Q: What is the target?

A: Ribonuclease Z from Gillisia, possibly just one domain of it. The binder is a nanobody, and numbering runs sequentially along each chain.

Target: MKITRKEEFIVLKDNKNNLVDFAERITENYSDYRNDNVIVDLLNYENFDIKDALLFLEISNIHRAEKKSFVIVNSNISIDVIPDELIVVPSLLEAGDIIKMEDLERELGF

Q: And the starting design: DVQLVESGGGSVQAGGSLRLSCAASGRTFDIELMAWFRQAPGKEREFVVAILTRSGRTSYADSVKGRFTISVDNAKDTVYLQMNSLKPEDTAVYYCAANLRDSPSSIENFYWGLGTQVTVSS

The two are predicted to dock like this:
């Protein structure tokens, strides 16, 4: 998997075209990202559906419970079918915007 | 640098309405988030509302939900706060704030206006 570090978040991207393995690698290496806001870039997956999104639900819940952002980026899934606790947005720009708002909310005690 | 100028403050009776404006100038293209805070005498500054200027996503403090509405006019680099059903506890100086794309999302990195007084009498 490819890791890009930015000031406010990290971006994780699959480079092996194996979504189940990618989700497993994120969970297995969680201690490396525990203190970072995380974007999972899945724009390379054109057939992304609810079953694929659910692969990330548990690790997303764990990370958000630690007061960090976990945002999935994919442009091909309808937001209406996604569980409310997952955040999926269609672009990296929107993911950065979500994280900016969530960091502010956490600073304010929300 | 960003400059923020608030306007539209004043005195109203409880149950009344006011509309605040905040006009931005300077590096306005770089603004990603605009917000309103307020400070009553003897109290700490408190968050009221924020808006992401591109997406329009908002976050409201619970004390103002359903009564206050934020909007942005990107053509004018101006944010508005429509305040309805005003209460005496809404009396405060209201500050406009902005955070830039290239700055960490922390209050210490915000640009601030000088504030506008809102007074709500019983």

Where does it sit?

A: On a helical stretch of the target from L93 to L108, with loop residues E7, E8 and F110 nearby. The site mixes greasy side chains, such as M101 and L104, with several acids and the positive K100. All structures and outcomes here are computed, and none is measured.

Q: Each step changes the working design, the best nanobody so far. What comes of T58L with F110I?

A: A predicted loss. Binder T58 in CDR2 only grazes target M101, while binder F110 in CDR3 rests on target L104. The variant has no reliable pose, so neither swap can be singled out.

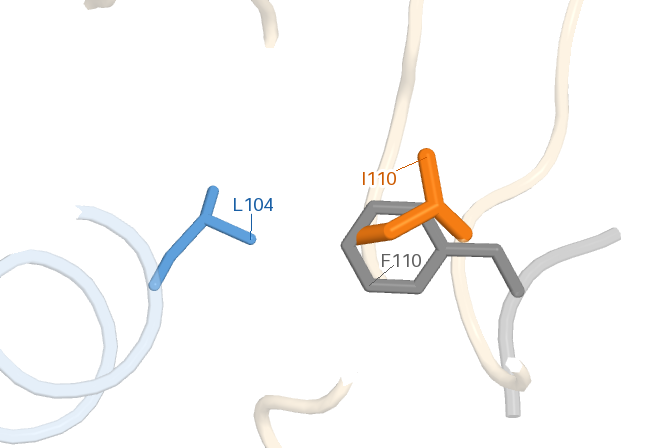
F110I near target L104, with the old side chain gray, the new one orange and target residues blue. The close-ups each come from a single predicted structure, whose polar contacts are dashed; some don't hold up in repeat predictions, and the text doesn't count them.

Q: And S105N with F110R?

A: Computed binding goes down sharply. In CDR3, S105 hydrogen-bonds to target E8 and the backbone of target K100. Asparagine may crowd that spot, and arginine brings charge where a ring met target L104, but no pose is firm enough to check.

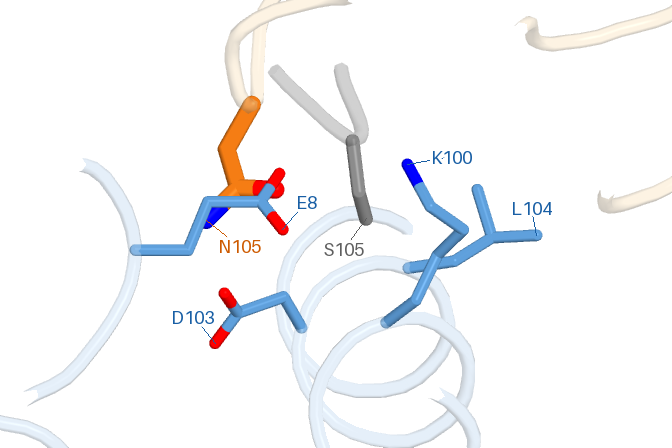
S105N laid onto the earlier pose, near target E8, K100, D103 and L104.

Q: What about A50N with S103N?

A: The predicted effect is strongly negative. A50 in CDR2 lies against target M101, and the backbone of S103 in CDR3 bonds to target K100. The new pose is uncertain, though a larger, polar residue plausibly fits badly against methionine.

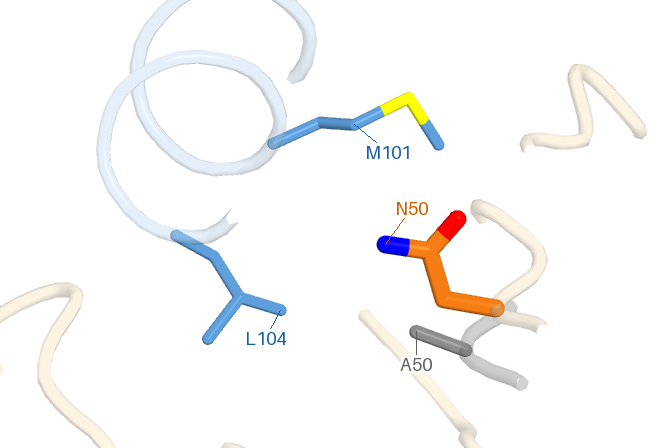
A50N near target M101 and L104.

Q: S103V alone?

A: A large predicted gain, and it enters the working design. Valine keeps the same backbone hydrogen bond to target K100, so contacts don't explain the result. Its branched side chain may steady CDR3 in a useful shape.

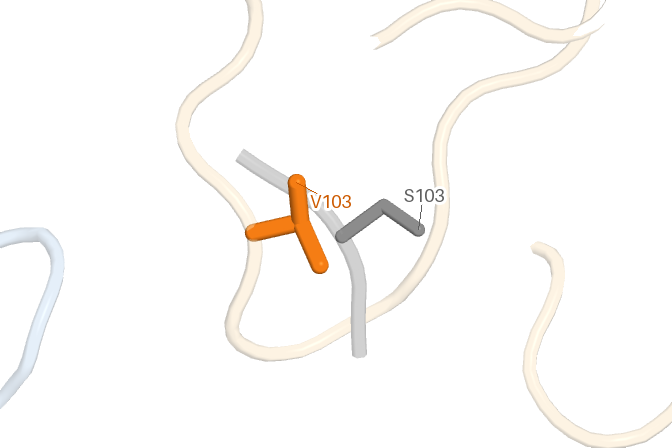
S103V, with no target residue close enough to draw.

Q: What does V103G do?

A: It is expected to reduce affinity. The backbone bond to target K100 survives, but binder L33 and S105 each lose a contact with that lysine, while other contacts form. Flexible glycine may loosen the loop.

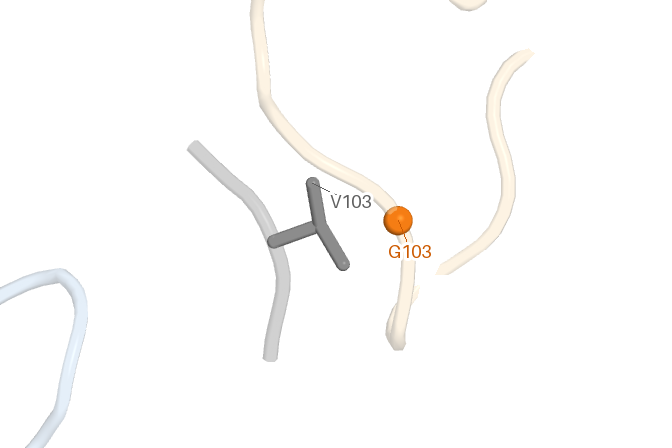
V103G, with no target residue near enough to show.

Q: And V103K with I107Y?

A: Computed binding goes down. The lysine adds a salt bridge to target E7, and the CDR3 tyrosine reaches target L108 as well as E107. However, binder S106 loses its hydrogen bond to E107, and binder R57 leaves target I98. New contacts evidently need not add up to an improvement.

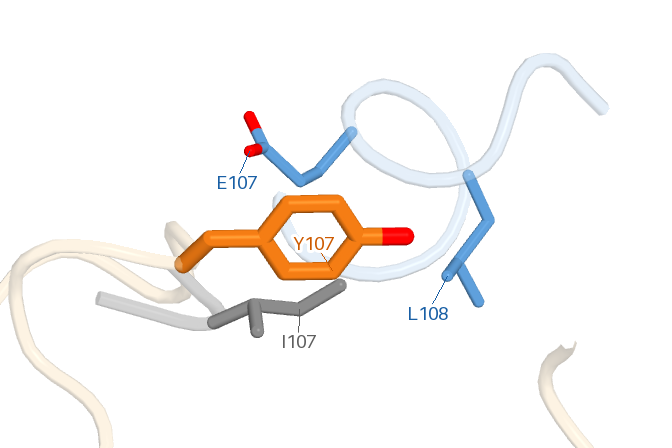
I107Y beside target E107 and L108.

Q: How do A50S and L52R fare?

A: They bring a large predicted loss, with no dependable pose. Both CDR2 positions touch target M101, and L52 also lies along target D97 and K100. The swaps make a nonpolar patch polar, and arginine may be repelled by K100.

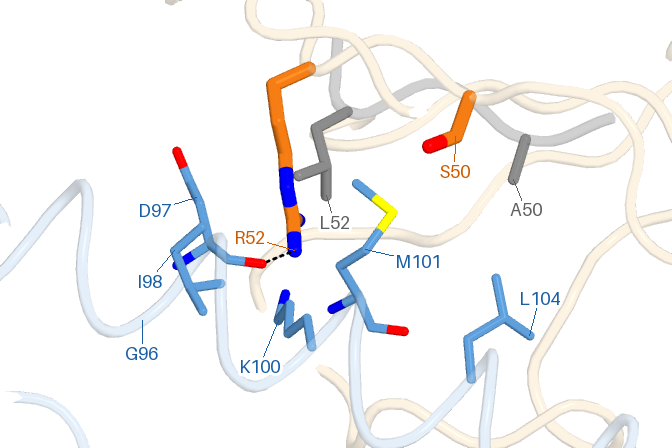
L52R and A50S near target D97, K100, M101 and L104.

Q: What about L33S, in CDR1?

A: It is predicted to be very harmful. Leucine nestles against target K100 and L104, whereas serine makes no lasting contact. Binder A50 and S59 also leave target M101, and binder N99 loses its bond to K100. The leucine's greasy bulk seems to support the center of the interface.

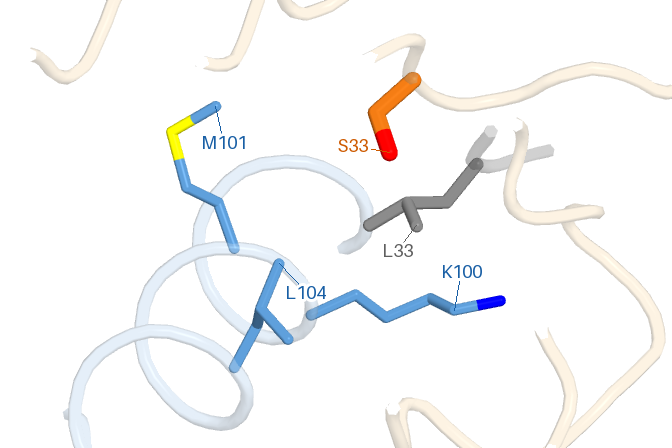
L33S facing target K100, M101 and L104.

Q: E32K together with S55R?

A: Computed binding falls steeply. E32 in CDR1 forms a salt bridge with target K100; as lysine it pairs with target E105 instead, in a shifted pose. In CDR2, S55 brushes target D97, but arginine finds no steady partner. Placing a positive charge beside K100 may drive the shift.

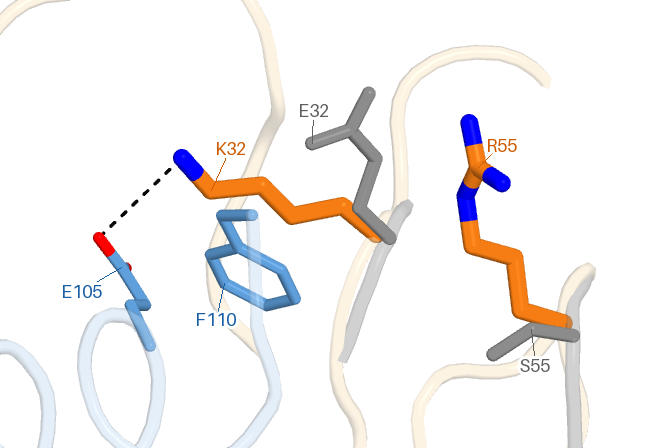
E32K and S55R near target E105 and F110, with the old binder laid onto the new pose.

Q: And E32F?

A: It is predicted to be harmless but no help, so E32 stays. The ring lies on target D97 and K100, giving up the salt bridge but also removing an acid from near target E8. These effects may cancel, and the bridge itself appears dispensable.

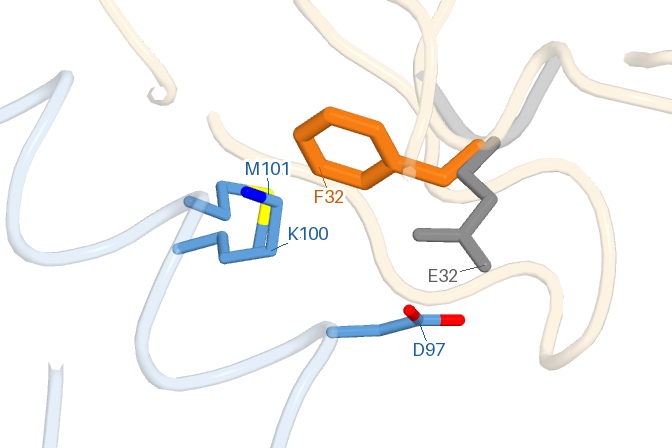
E32F near target D97, K100 and M101, with the old binder laid onto the new pose.

Q: What happens with R57Y and D102P?

A: The pair is expected to reduce affinity greatly. In CDR2, tyrosine extends the arginine's contact with target I98 to D97 and M101. In CDR3, proline removes an acid near target E8 and makes no stable contact. The pose moves, and binder N99 and L100 lose their bonds to target K100, perhaps because proline distorts the loop.

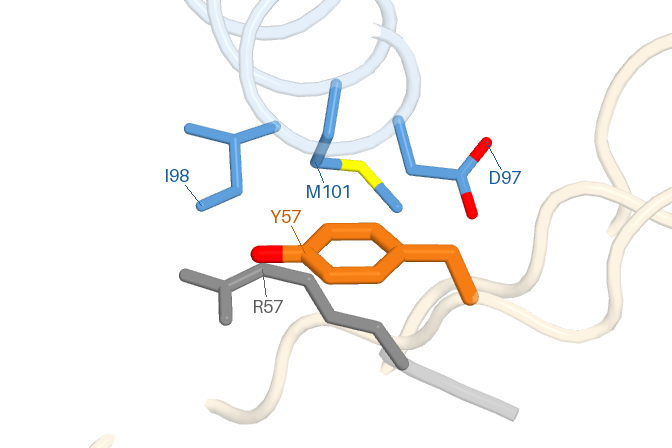
R57Y against target D97, I98 and M101.

Q: S105P with I107L?

A: A predicted gain, and both join the working design. Proline trades the serine's hydrogen bonds for packing across target K100, D103 and L104. Leucine loses the backbone bond to target E107 but touches both E107 and L108. Nonpolar fit and a stiffer loop may outweigh the lost bonds, though the credit can't be divided.

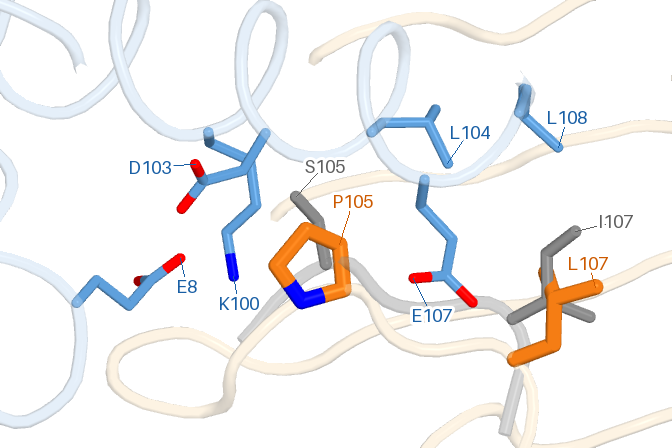
S105P and I107L along target K100, D103, L104, E107 and L108.

Q: What about S55T with R57Y?

A: Computed binding is essentially unchanged, and neither is kept. Threonine preserves the hydrogen bond S55 now makes to target D97 and adds contact with target L93. Tyrosine covers target D97, I98 and M101, where arginine only skims M101. That tolerance suggests D102P was the trouble in the earlier pairing.

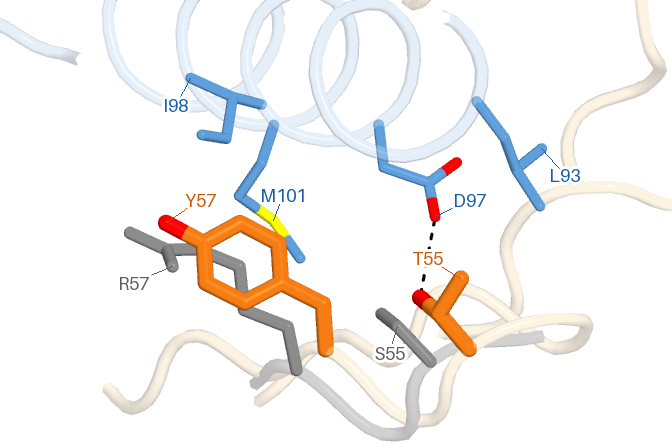
R57Y and S55T near target L93, D97, I98 and M101.

Q: And L52R with S59L?

A: The predicted effect is heavily negative, and no convincing pose emerges. S59 in CDR2 touches target M101 and hydrogen-bonds to target E105, a bond leucine's side chain cannot make. Arginine again replaces the leucine lying on target D97, K100 and M101. Either swap could be responsible.

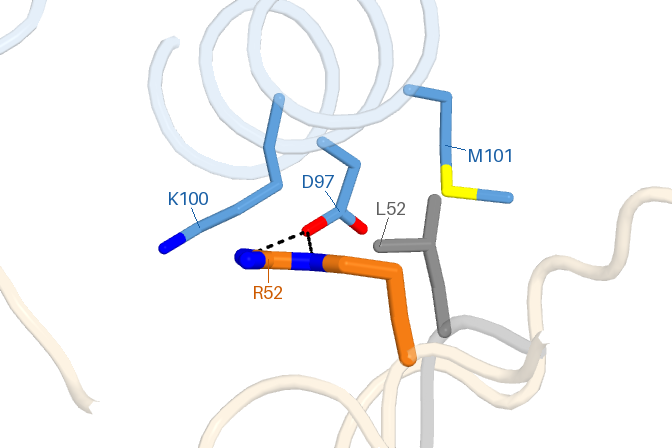
L52R beside target D97, K100 and M101.

Q: How does S55H do?

A: It gives a predicted loss. Histidine leans on target L93 and D97 but drops the hydrogen bond to D97, and binder R54 loses its salt bridge to the same acid. A small hydroxyl side chain seems to suit this spot better.

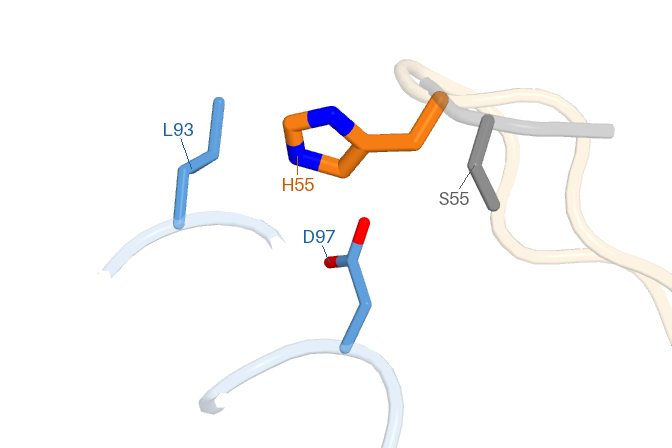
S55H next to target L93 and D97.

Q: And P105Y?

A: Computed binding goes down a long way. Tyrosine still touches target K100 and L104 but not D103, and binder N99 and L100 lose their hydrogen bonds to K100. The bulky ring probably displaces CDR3 from that lysine.

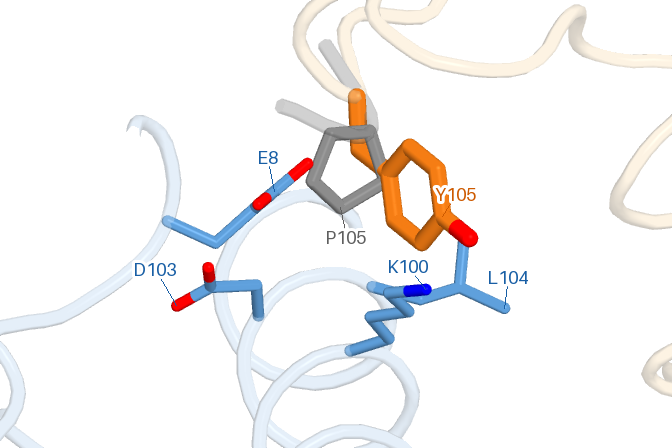
P105Y near target E8, K100, D103 and L104.

Q: What about L52M with S106P?

A: Together they are expected to enhance affinity, and both are carried forward. Methionine touches target D97, K100 and M101, as leucine did, and the CDR3 proline, like serine, hardly reaches target E107. Binder L33 picks up target M101, while binder F110 leaves target L104. The contacts offer little explanation; a more adaptable side chain or a stiffer loop might contribute.

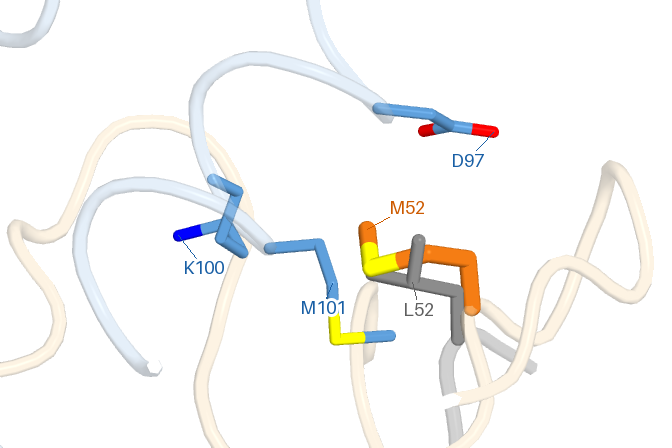
L52M against target D97, K100 and M101.

Q: S55T on its own?

A: The predicted effect is neutral, so serine stays. Threonine holds the same hydrogen bond to target D97 and adds some packing there, apparently to no advantage.

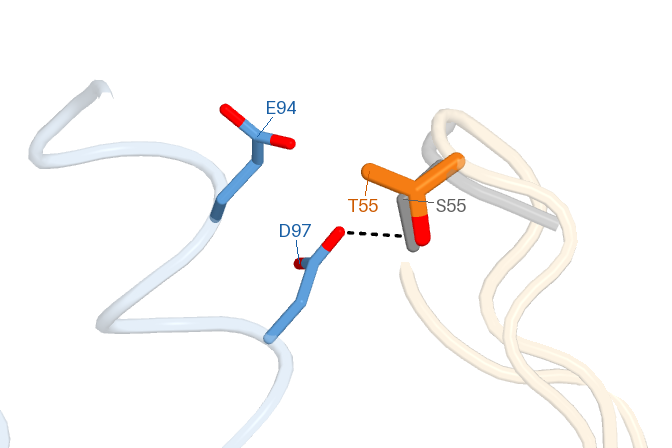
S55T near target E94 and D97.

Q: And M52K?

A: A large predicted loss, without a trustworthy pose. Lysine is about as long as methionine, but would put a positive charge against target K100 and greasy M101. That likely mismatch fits both arginine variants too, despite the acidic target D97 nearby.

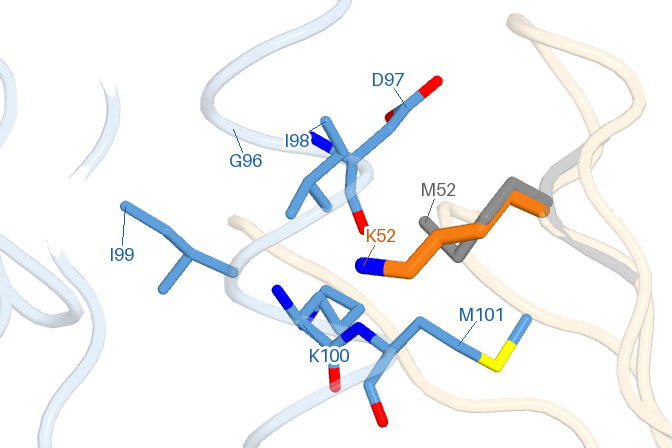
M52K laid onto the earlier pose, near target D97, K100 and M101.

Q: Which design comes out best overall?

A: The one carrying L52M, S103V, S105P, S106P and I107L. Its modelled interface is confident, and its predicted binding is far better than at the start.

Final design: DVQLVESGGGSVQAGGSLRLSCAASGRTFDIELMAWFRQAPGKEREFVVAIMTRSGRTSYADSVKGRFTISVDNAKDTVYLQMNSLKPEDTAVYYCAANLRDVPPPLENFYWGLGTQVTVSS

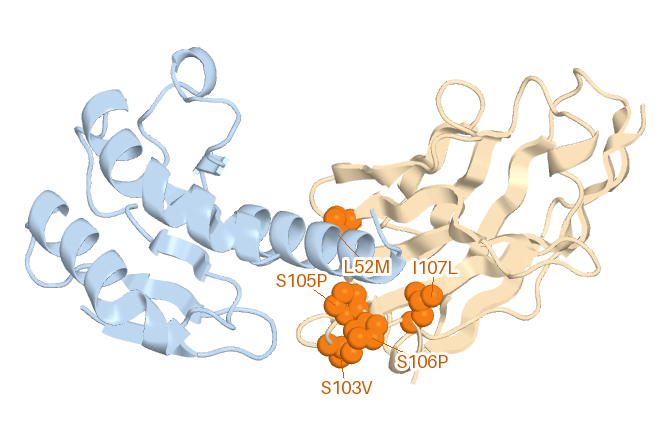
The final complex, target pale blue and binder pale orange, with side chains that differ from the start as orange spheres.

Q: So what does this target want from a binder?

A: The predictions favor a nonpolar cover over target K100, M101 and L104: leucine at binder position 33, methionine or leucine at 52, compact proline at 105 and probably a small residue at 50. Binder framework residues F37 and F47 cover target L108. They also favor a CDR3 that holds target K100 through binder N99 and the backbones of L100 and V103, with valine preferred there to serine or glycine. At the edges, serine or threonine at binder 55 bonds to target D97, and binder S59 bonds to target E105.

They disfavor positive charge at binder 52, serine at 33, histidine at 55 and tyrosine at 105. Lysine at 32, proline at 102 and replacements for binder F110 are suspect, though only seen in pairs. Extra contacts bring no assured gain in predicted affinity, especially when the hold on target K100 slips.